Mutating a two-helix minibinder against RcdA

The starting design is a 71-residue minibinder that lays two helices against a largely helical face of RcdA, the regulator of CtrA degradation from Alphaproteobacteria. All structures and binding outcomes here come from computation, not measurement.

Target sequence: MKSVSLVGDGWKNRVTEFASSEVFDRLFKEGMALVEEAAAYLDGPGRQQSRQLDREKALVYAAESMEVTTRLMQSASWLVVQRAVREGDMTSDEAGEDKFRLSAPGELRQLTAVEHLPEMLQDLVVRSRALYERVWRLDETLFAVEETPTENPVGNQLQRLQDIAESGAFDPLAIWRNVK

Starting design: MKKLIKKFIKLLDDFQELEKESKKVKKKLEDDDDEEESIEEFIRNEKLYEKKLFVLISIIKLFKKKKKKKK

This is the structural model for those sequences.
């Protein structure tokens, strides 16, 4: 039996299997909780704190808060779409459409550029970037066009997806711990 | 459940349109040093941010009622 059909439809199986996993459920809950936390800050205390900043710091605050909002909306969108596929509300083909796909994350500003901003915003910058990066890597892995099978490709890919989904707890301070 | 996803997709579409406009504003701010044009673009940028934040808050409201069903 030749493996022609498996190559053509592999990503659809990956989407369905990953979206049904407990690891995905934890990532979904984590992502939506971060979105809620960020929105509560940005629409509440963050507004008061930003008004206390001088002009230069207020401009950086505005830029960073806008980027946090975008990262979180894109992450939440991806998570909701994958859950919809699991629940039969969307097809795998729909989930692969360009408007639901993610682009590679941009680089964060250096710590010296943001260290004078409110601590809660700094925390949200790091956490939103970490969430977006995890979700982007999952998107890239799930929708890879061609996979070269070596061993047990379905089992290996699920493990890779689970590792990516849980990678945020591995080194949460690495982004800004440039001392050592 | 399908109605929830359709509402979410509409919010996503709204956000993506706001992102397209934000990219145009950001490019103008980077390429143009005209003070009067920069002030108008800065104000437009802030209005776009407020709309994006409103969409994000709307997503939370949409899914918050779903979380309370399990009891």
């Amino acid at each position: 039996m030749k493996s022609v059909s498996l190559v053509g439809d592999g990503w659809k199986n990956r989407v369905t299997e990953f979206a049904s996993s407990e690891v995905f459920d934890r990532l979904f809950k984590e992502g939506m909780a971060l979105v809620e936390e960020a929105a509560a800050y940005l629409d509440g205390p963050g507004r008061q704190q930003s008004r206390q900043l001088d002009r230069e710091k207020a401009l950086v605050y505005a830029a960073e808060s806008m980027e946090v909002t975008t990262r979180l909306m894109q992450s939440a969108s991806w998570l909701v779409v994958q859950r919809a596929v699991r629940e039969g509300d969307m097809t795998s083909d729909e989930a692969g459409e360009d408007k639901f796909r993610l682009s590679a994350p941009g680089e964060l500003r250096q710590l010296t550029a943001v260290e004078h901003l409110p601590e809660m915003l700094q925390d949200l910058v790091v956490r939103s970037r970490a969430l977006y990066e995890r979700v982007w890597r999952l998107d890239e892995t799930l929708f890879a066009v061609e996979e070269t099978p070596t061993e047990n490709p379905v089992g290996n890919q699920l493990q890779r997806l689970q590792d990516i989904a849980e990678s945020g707890a591995f080194d949460p301070l690495a982004i800004w711990r440039n001392v050592k | 459940m399908k109605k929830l996803i359709k509402k979410f997709i509409k919010l996503l579409d709204d956000f993506q349109e706001l992102e397209k406009e934000s990219k145009k504003v950001k490019k103008k701010l980077e390429d143009d040093d005209d003070e009067e044009e920069s002030i108008e673009e800065f104000i437009r940028n802030e209005k776009l941010y407020e709309k994006k934040l409103f969409v994000l808050i709307s997503i939370i409201k949409l899914f918050k009622k779903k979380k309370k069903k399990k009891k």

In helix 1 of the binder, F8, L12 and F15 cover a stretch of the target that includes T69, T70, M73, S77, V80 and F100. In helix 2, Y49 rests on target S65 and M66, while L56 sits among target V35, T69, L72 and M73. Salt bridges join binder D13, E50 and K64 to target K99, R47 and E36, respectively. Each step mutates the reference, meaning the best design so far, and is compared with it.

Step 1. Swapping in L56F, on helix 2, is predicted to leave the design a weaker binder. The ring keeps leucine's contacts with target V35, T69, L72 and M73 and also reaches A38 and A39, but binder V55 comes off target M73. The site probably suits leucine's shape, so extra bulk disturbs the nearby packing.

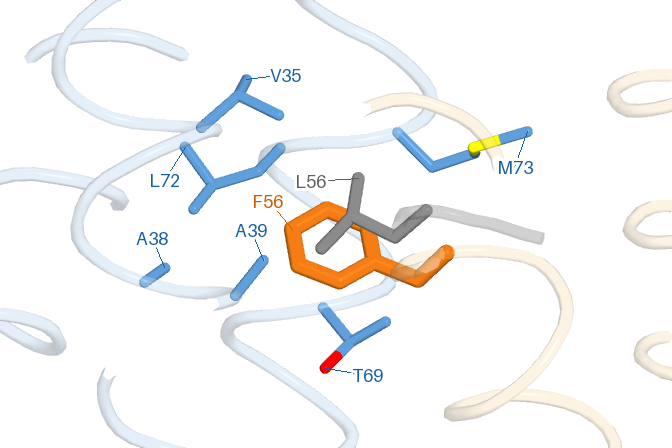
L56F near target V35, A38, A39, T69, L72 and M73, with the old side chain in gray, the new one in orange and target residues in blue. Each close-up shows one of several predicted models, with close polar atoms joined by dashes; the text follows the consensus of the predictions, so the two can differ.

Step 2. The K52F variant is predicted to bind less avidly than the reference. This helix 2 lysine only grazes target M66, T69 and T70, whereas phenylalanine settles against M66 and T69. Helix 1 seems to pay for it: binder L12 loses target M73, F15 loses T69, and E19 shifts its hydrogen bond from T70 to Q74. The ring may crowd a surface that both helices share.

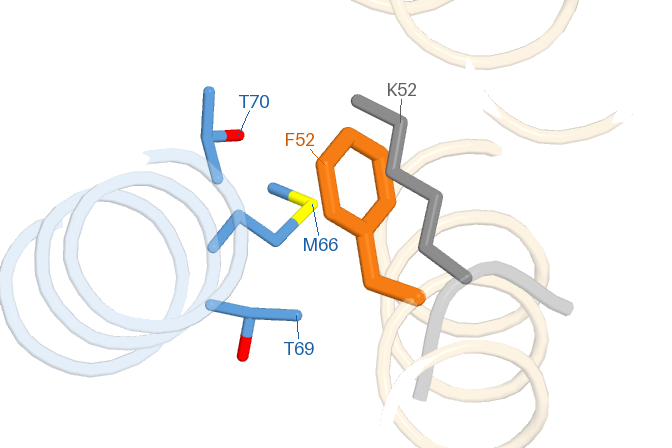
K52F beside target M66, T69 and T70.

Step 3. With L12M, on helix 1, predicted binding resembles that of the reference. Methionine holds on to target S77 and F100 but gives up M73. Both side chains are flexible and hydrophobic, which may be enough here. Leucine stays.

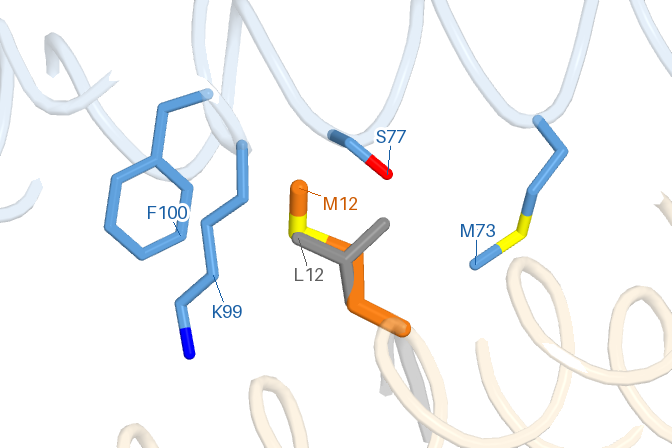
L12M with target M73, S77, K99 and F100.

Step 4. With Y49D, K52Y and K67R together on helix 2, the binder is expected to underperform the reference. D49 keeps target M66 but loses S65, and R67 brings a positive charge close to target R83. Y52 lies against target M66 and T69, and, as in step 2, binder F15 loses T69 and E19 loses its hydrogen bond to T70. The repetition suggests that a ring at 52 disturbs helix 1, though any of these mutations could contribute.

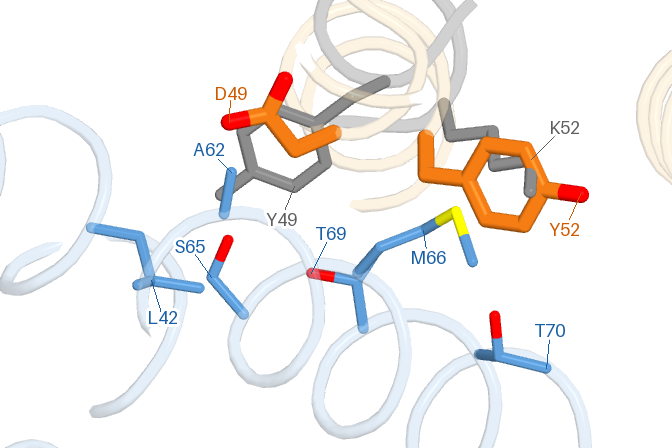
Y49D and K52Y among target L42, A62, S65, M66, T69 and T70.

Step 5. Introducing I9Y, L12I and I60V is predicted to weaken binding. On helix 1, Y9 trades target F100 for M90, I12 retains only S77, and the bridge from binder D13 to target K99 disappears. On helix 2, V60 still meets target V35 and E36. The loss of contact around target K99 and F100 is a plausible cause, but no mutation is isolated.

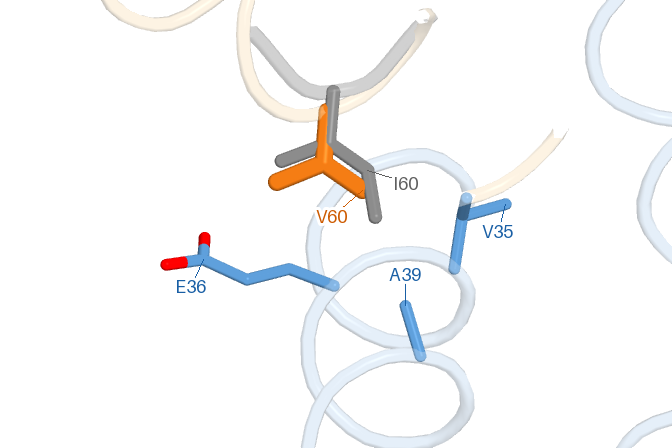
I60V next to target V35, E36 and A39.

Step 6. The L11Y, L53E, L56I variant is predicted to bind far less avidly than the reference. It cannot be placed on the target with confidence, so its contacts are unknown. In the reference, L11 on helix 1 just brushes target M73, and L53 on helix 2 touches target L42 and D43. A glutamate at 53 could be repelled by D43, and the branching of isoleucine may fit poorly at 56.

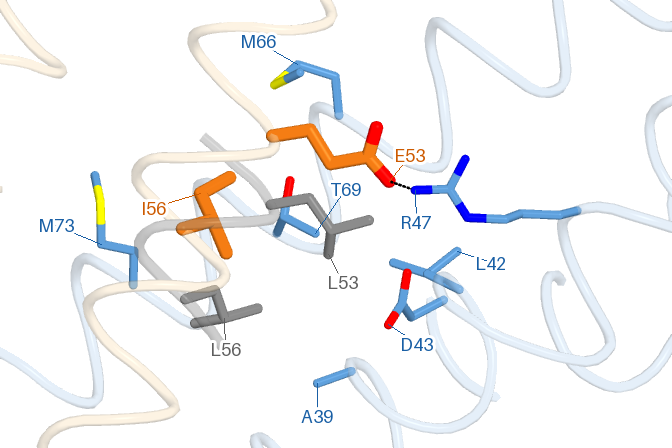
L53E and L56I with target A39, L42, D43, R47, M66, T69 and M73.

Step 7. With L56V alone, modelled binding trails that of the reference. Valine reaches target M73 but no longer V35, T69 or L72, and binder V55 again loses M73. Together with step 1, this suggests a site matched to leucine, which valine underfills and phenylalanine overfills.

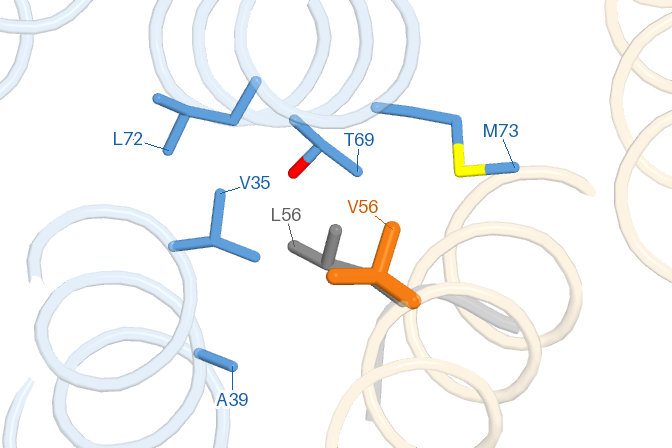
L56V among target V35, A39, T69, L72 and M73.

Step 8. When M1E, D13Y and L56V are included, the binder is expected to fall far short of the reference. No reliable binding arrangement emerges. M1E puts an acid where the N-terminal methionine touched target D89, and D13Y removes the charge that paired with target K99. L56V alone costs less, so one or both of these probably add to the loss.

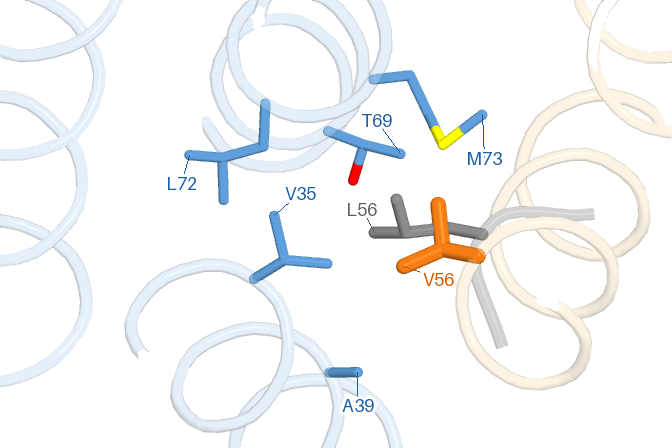
L56V, as part of the triple mutant, with target V35, A39, T69, L72 and M73.

Step 9. Swapping in I43F, on helix 2, is predicted to make a stronger binder. Isoleucine has no lasting contact with the target, while phenylalanine lies across target A58, L59 and A62. The small alanines likely leave room for a ring to bury hydrophobic surface. The binder also shifts: its E36 pairs with target R55 and its L11 gains M73, although L12 leaves M73, Q16 loses its hydrogen bond to the K99 backbone, and K26 nears the like-charged R109. This variant becomes the reference.

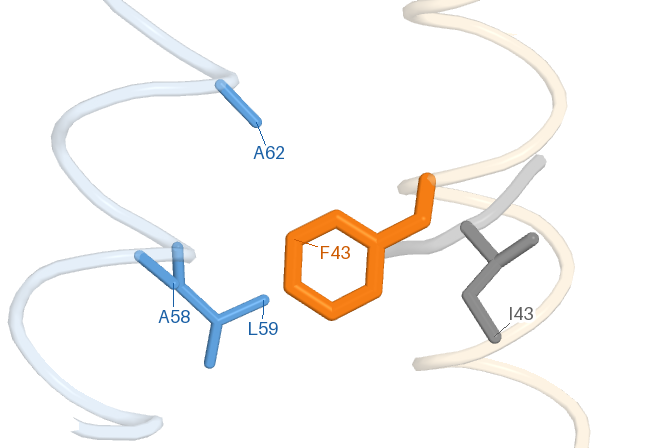
I43F with target A58, L59 and A62, the old binder laid onto the new pose.

Step 10. The E19H, K47D, K67I variant is predicted to bind more avidly than the reference. On helix 1, H19 rests on target T70, which glutamate only skims in the shifted pose. On helix 2, D47 replaces a repulsion from target R47 with a salt bridge, and I67 touches target E87 as well as R83. Binder K70 now hydrogen-bonds to the backbone of target E87 and pairs with D89, while F15 loses T69. Better charge matching is a reasonable explanation, but the credit cannot be divided. All three mutations join I43F in the reference.

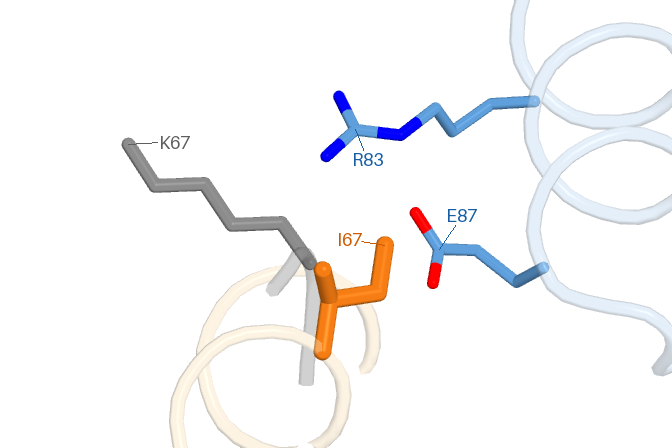
K67I beside target R83 and E87.

Step 11. With I9V, L56Q and F63Y, predicted binding trails the reference by a wide margin. The model is too uncertain to show contacts. In the reference, I9 lightly touches target K99 and F100, L56 meets M73, and F63 covers V80, R83 and A84. A polar amide at 56 or a hydroxyl at 63 could be costly to bury there, though neither is tested alone.

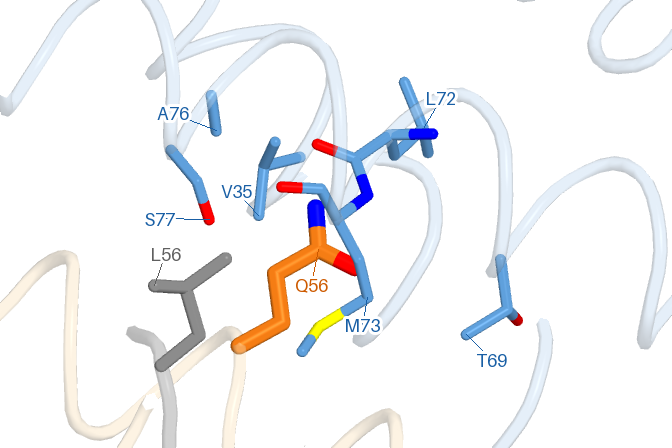
L56Q with target V35, T69, L72, M73, A76 and S77, the variant laid onto the earlier design's pose.

Step 12. Carrying Y49H, the binder is expected to underperform the reference. Histidine keeps tyrosine's contacts with target M66 and T69 and adds hydrogen bonds to T69 and the S65 backbone. However, the pose moves, separating binder L11 from target M73 and binder E36 from target R55. In this setting the new bonds apparently do not repay the shift.

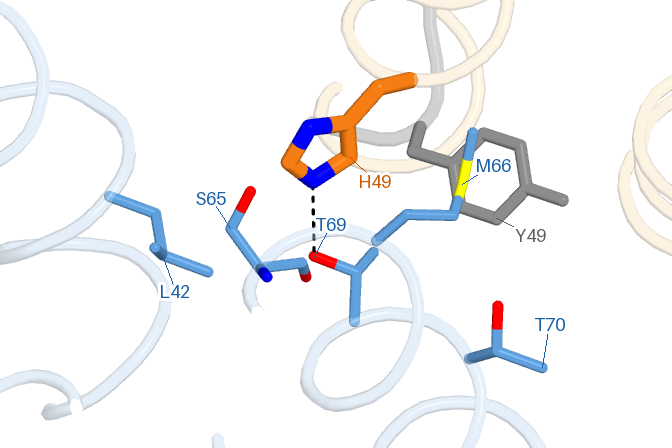
Y49H among target L42, S65, M66, T69 and T70.

Step 13. Swapping in M1S, Y49H and E50I is predicted to leave an equally good binder. S1 hydrogen-bonds to target D89, and H49 stays on target M66 and T69. I50, on helix 2, lies against target L42 and D43, giving up glutamate's bridge to R47 but also its repulsion from D43. The added mutations seem to offset the cost of Y49H, though which one does so is unclear. The reference is unchanged.

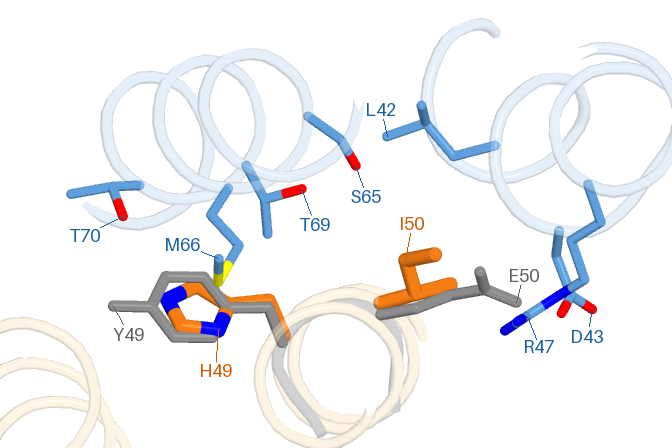
E50I and Y49H with target L42, D43, R47, S65, M66, T69 and T70.

Step 14. The N45Q variant is predicted to bind far less avidly than the reference. One extra methylene turns a glancing contact between helix 2 and target M66 into a firm one. The binder moves, its E36 and I39 lose target R55, and its L11 loses M73. Glutamine may push this part of the helix away, but the contacts do not fully explain so large a drop.

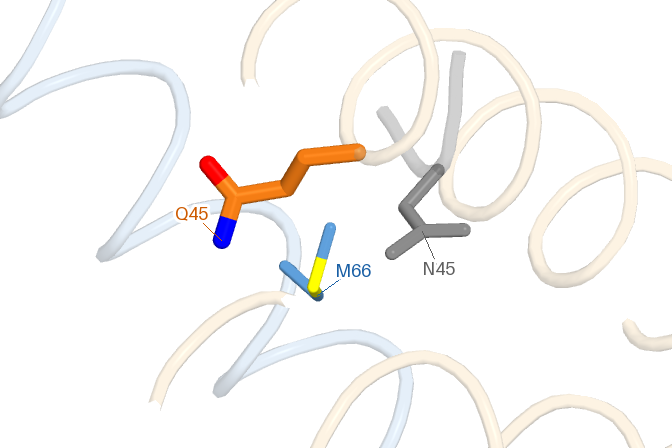
N45Q beside target M66, the old binder laid onto the new pose.

Step 15. With E46A, I60V and K64D, all on helix 2, computed binding resembles that of the reference. A46 still touches target A62 and M66, suggesting that glutamate's charge is dispensable. V60 keeps target M32 and exchanges V80 for F28, while D64 leaves F28 to pair with R83. Binder F63 loses target R83 and A84. Gains and losses appear to balance, and the reference stands.

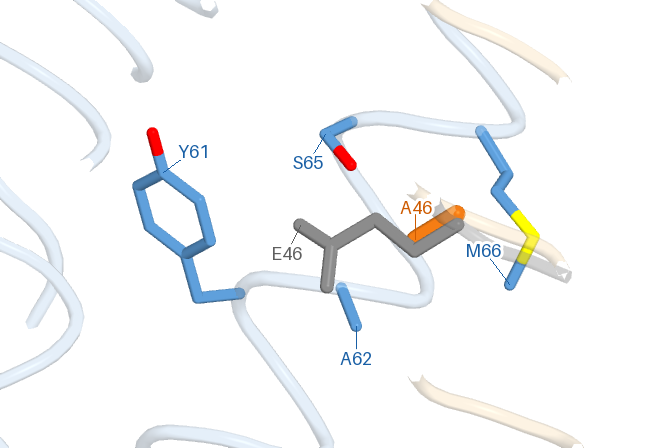
E46A near target Y61, A62, S65 and M66.

Step 16. With M1I, E46D and F54Y included, the binder is expected to underperform the reference severely. I1 still meets target D89, but D46 loses target A62 and M66, and Y54 loses the hold that phenylalanine has on target A39 and D43. The bridge from binder D13 to target K99 also goes. Since alanine is tolerated at 46 in step 15, shortness alone is an unlikely cause. A carboxylate held close to nonpolar surface, or the new hydroxyl at 54, may be responsible.

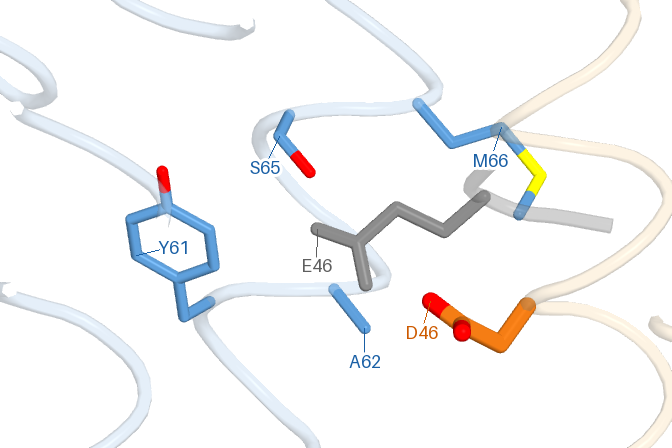
E46D near target Y61, A62, S65 and M66.

The best design overall comes from step 10 and carries E19H, I43F, K47D and K67I. Its interface is modelled with confidence, and it is predicted to bind far better than the starting design.

Final design: MKKLIKKFIKLLDDFQELHKESKKVKKKLEDDDDEEESIEEFFRNEDLYEKKLFVLISIIKLFKKKIKKKK

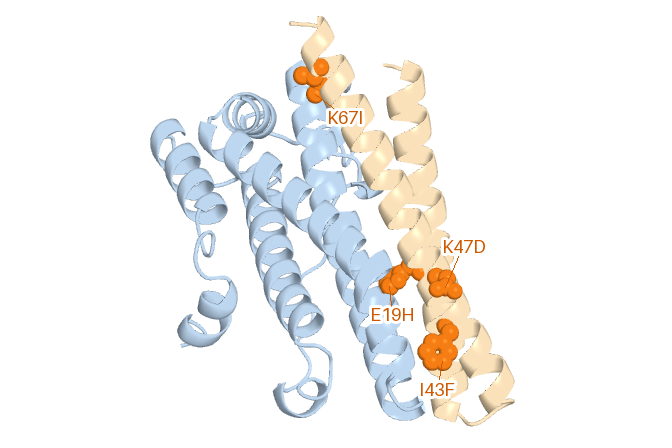
The final complex, with the target in pale blue, the binder in pale orange and the side chains that differ from the start as orange spheres.

Against this target, the predictions favor a hydrophobic stripe along both binder helices. On helix 1, F8, L11, L12 and F15 cover the target from T70 to V81, along with F100, and methionine also serves at 12. On helix 2, L53, F54, L56, I57, I60 and F63 span target M32, V35, A39, M73 and V80, with leucine preferred at 56. A phenylalanine at 43, beside F42, covers the patch around target L59 and A62 and gives the only predicted gain traced to a single mutation.

Around the edges, the predictions favor complementary charges: binder acids at 13, 36 and 47 facing target K99, R55 and R47, and a lysine at 70 facing target D89. Histidine at 19 and isoleucine at 67 are supported only in combination with D47. The predictions argue against a ring at binder position 52, a larger or smaller side chain at 56, glutamine at 45, and Y49H on its own. More tentatively, they discourage added polar groups at 53, 54, 56 and 63 and aspartate at 46. A new contact appears to help only when it outweighs what it displaces elsewhere.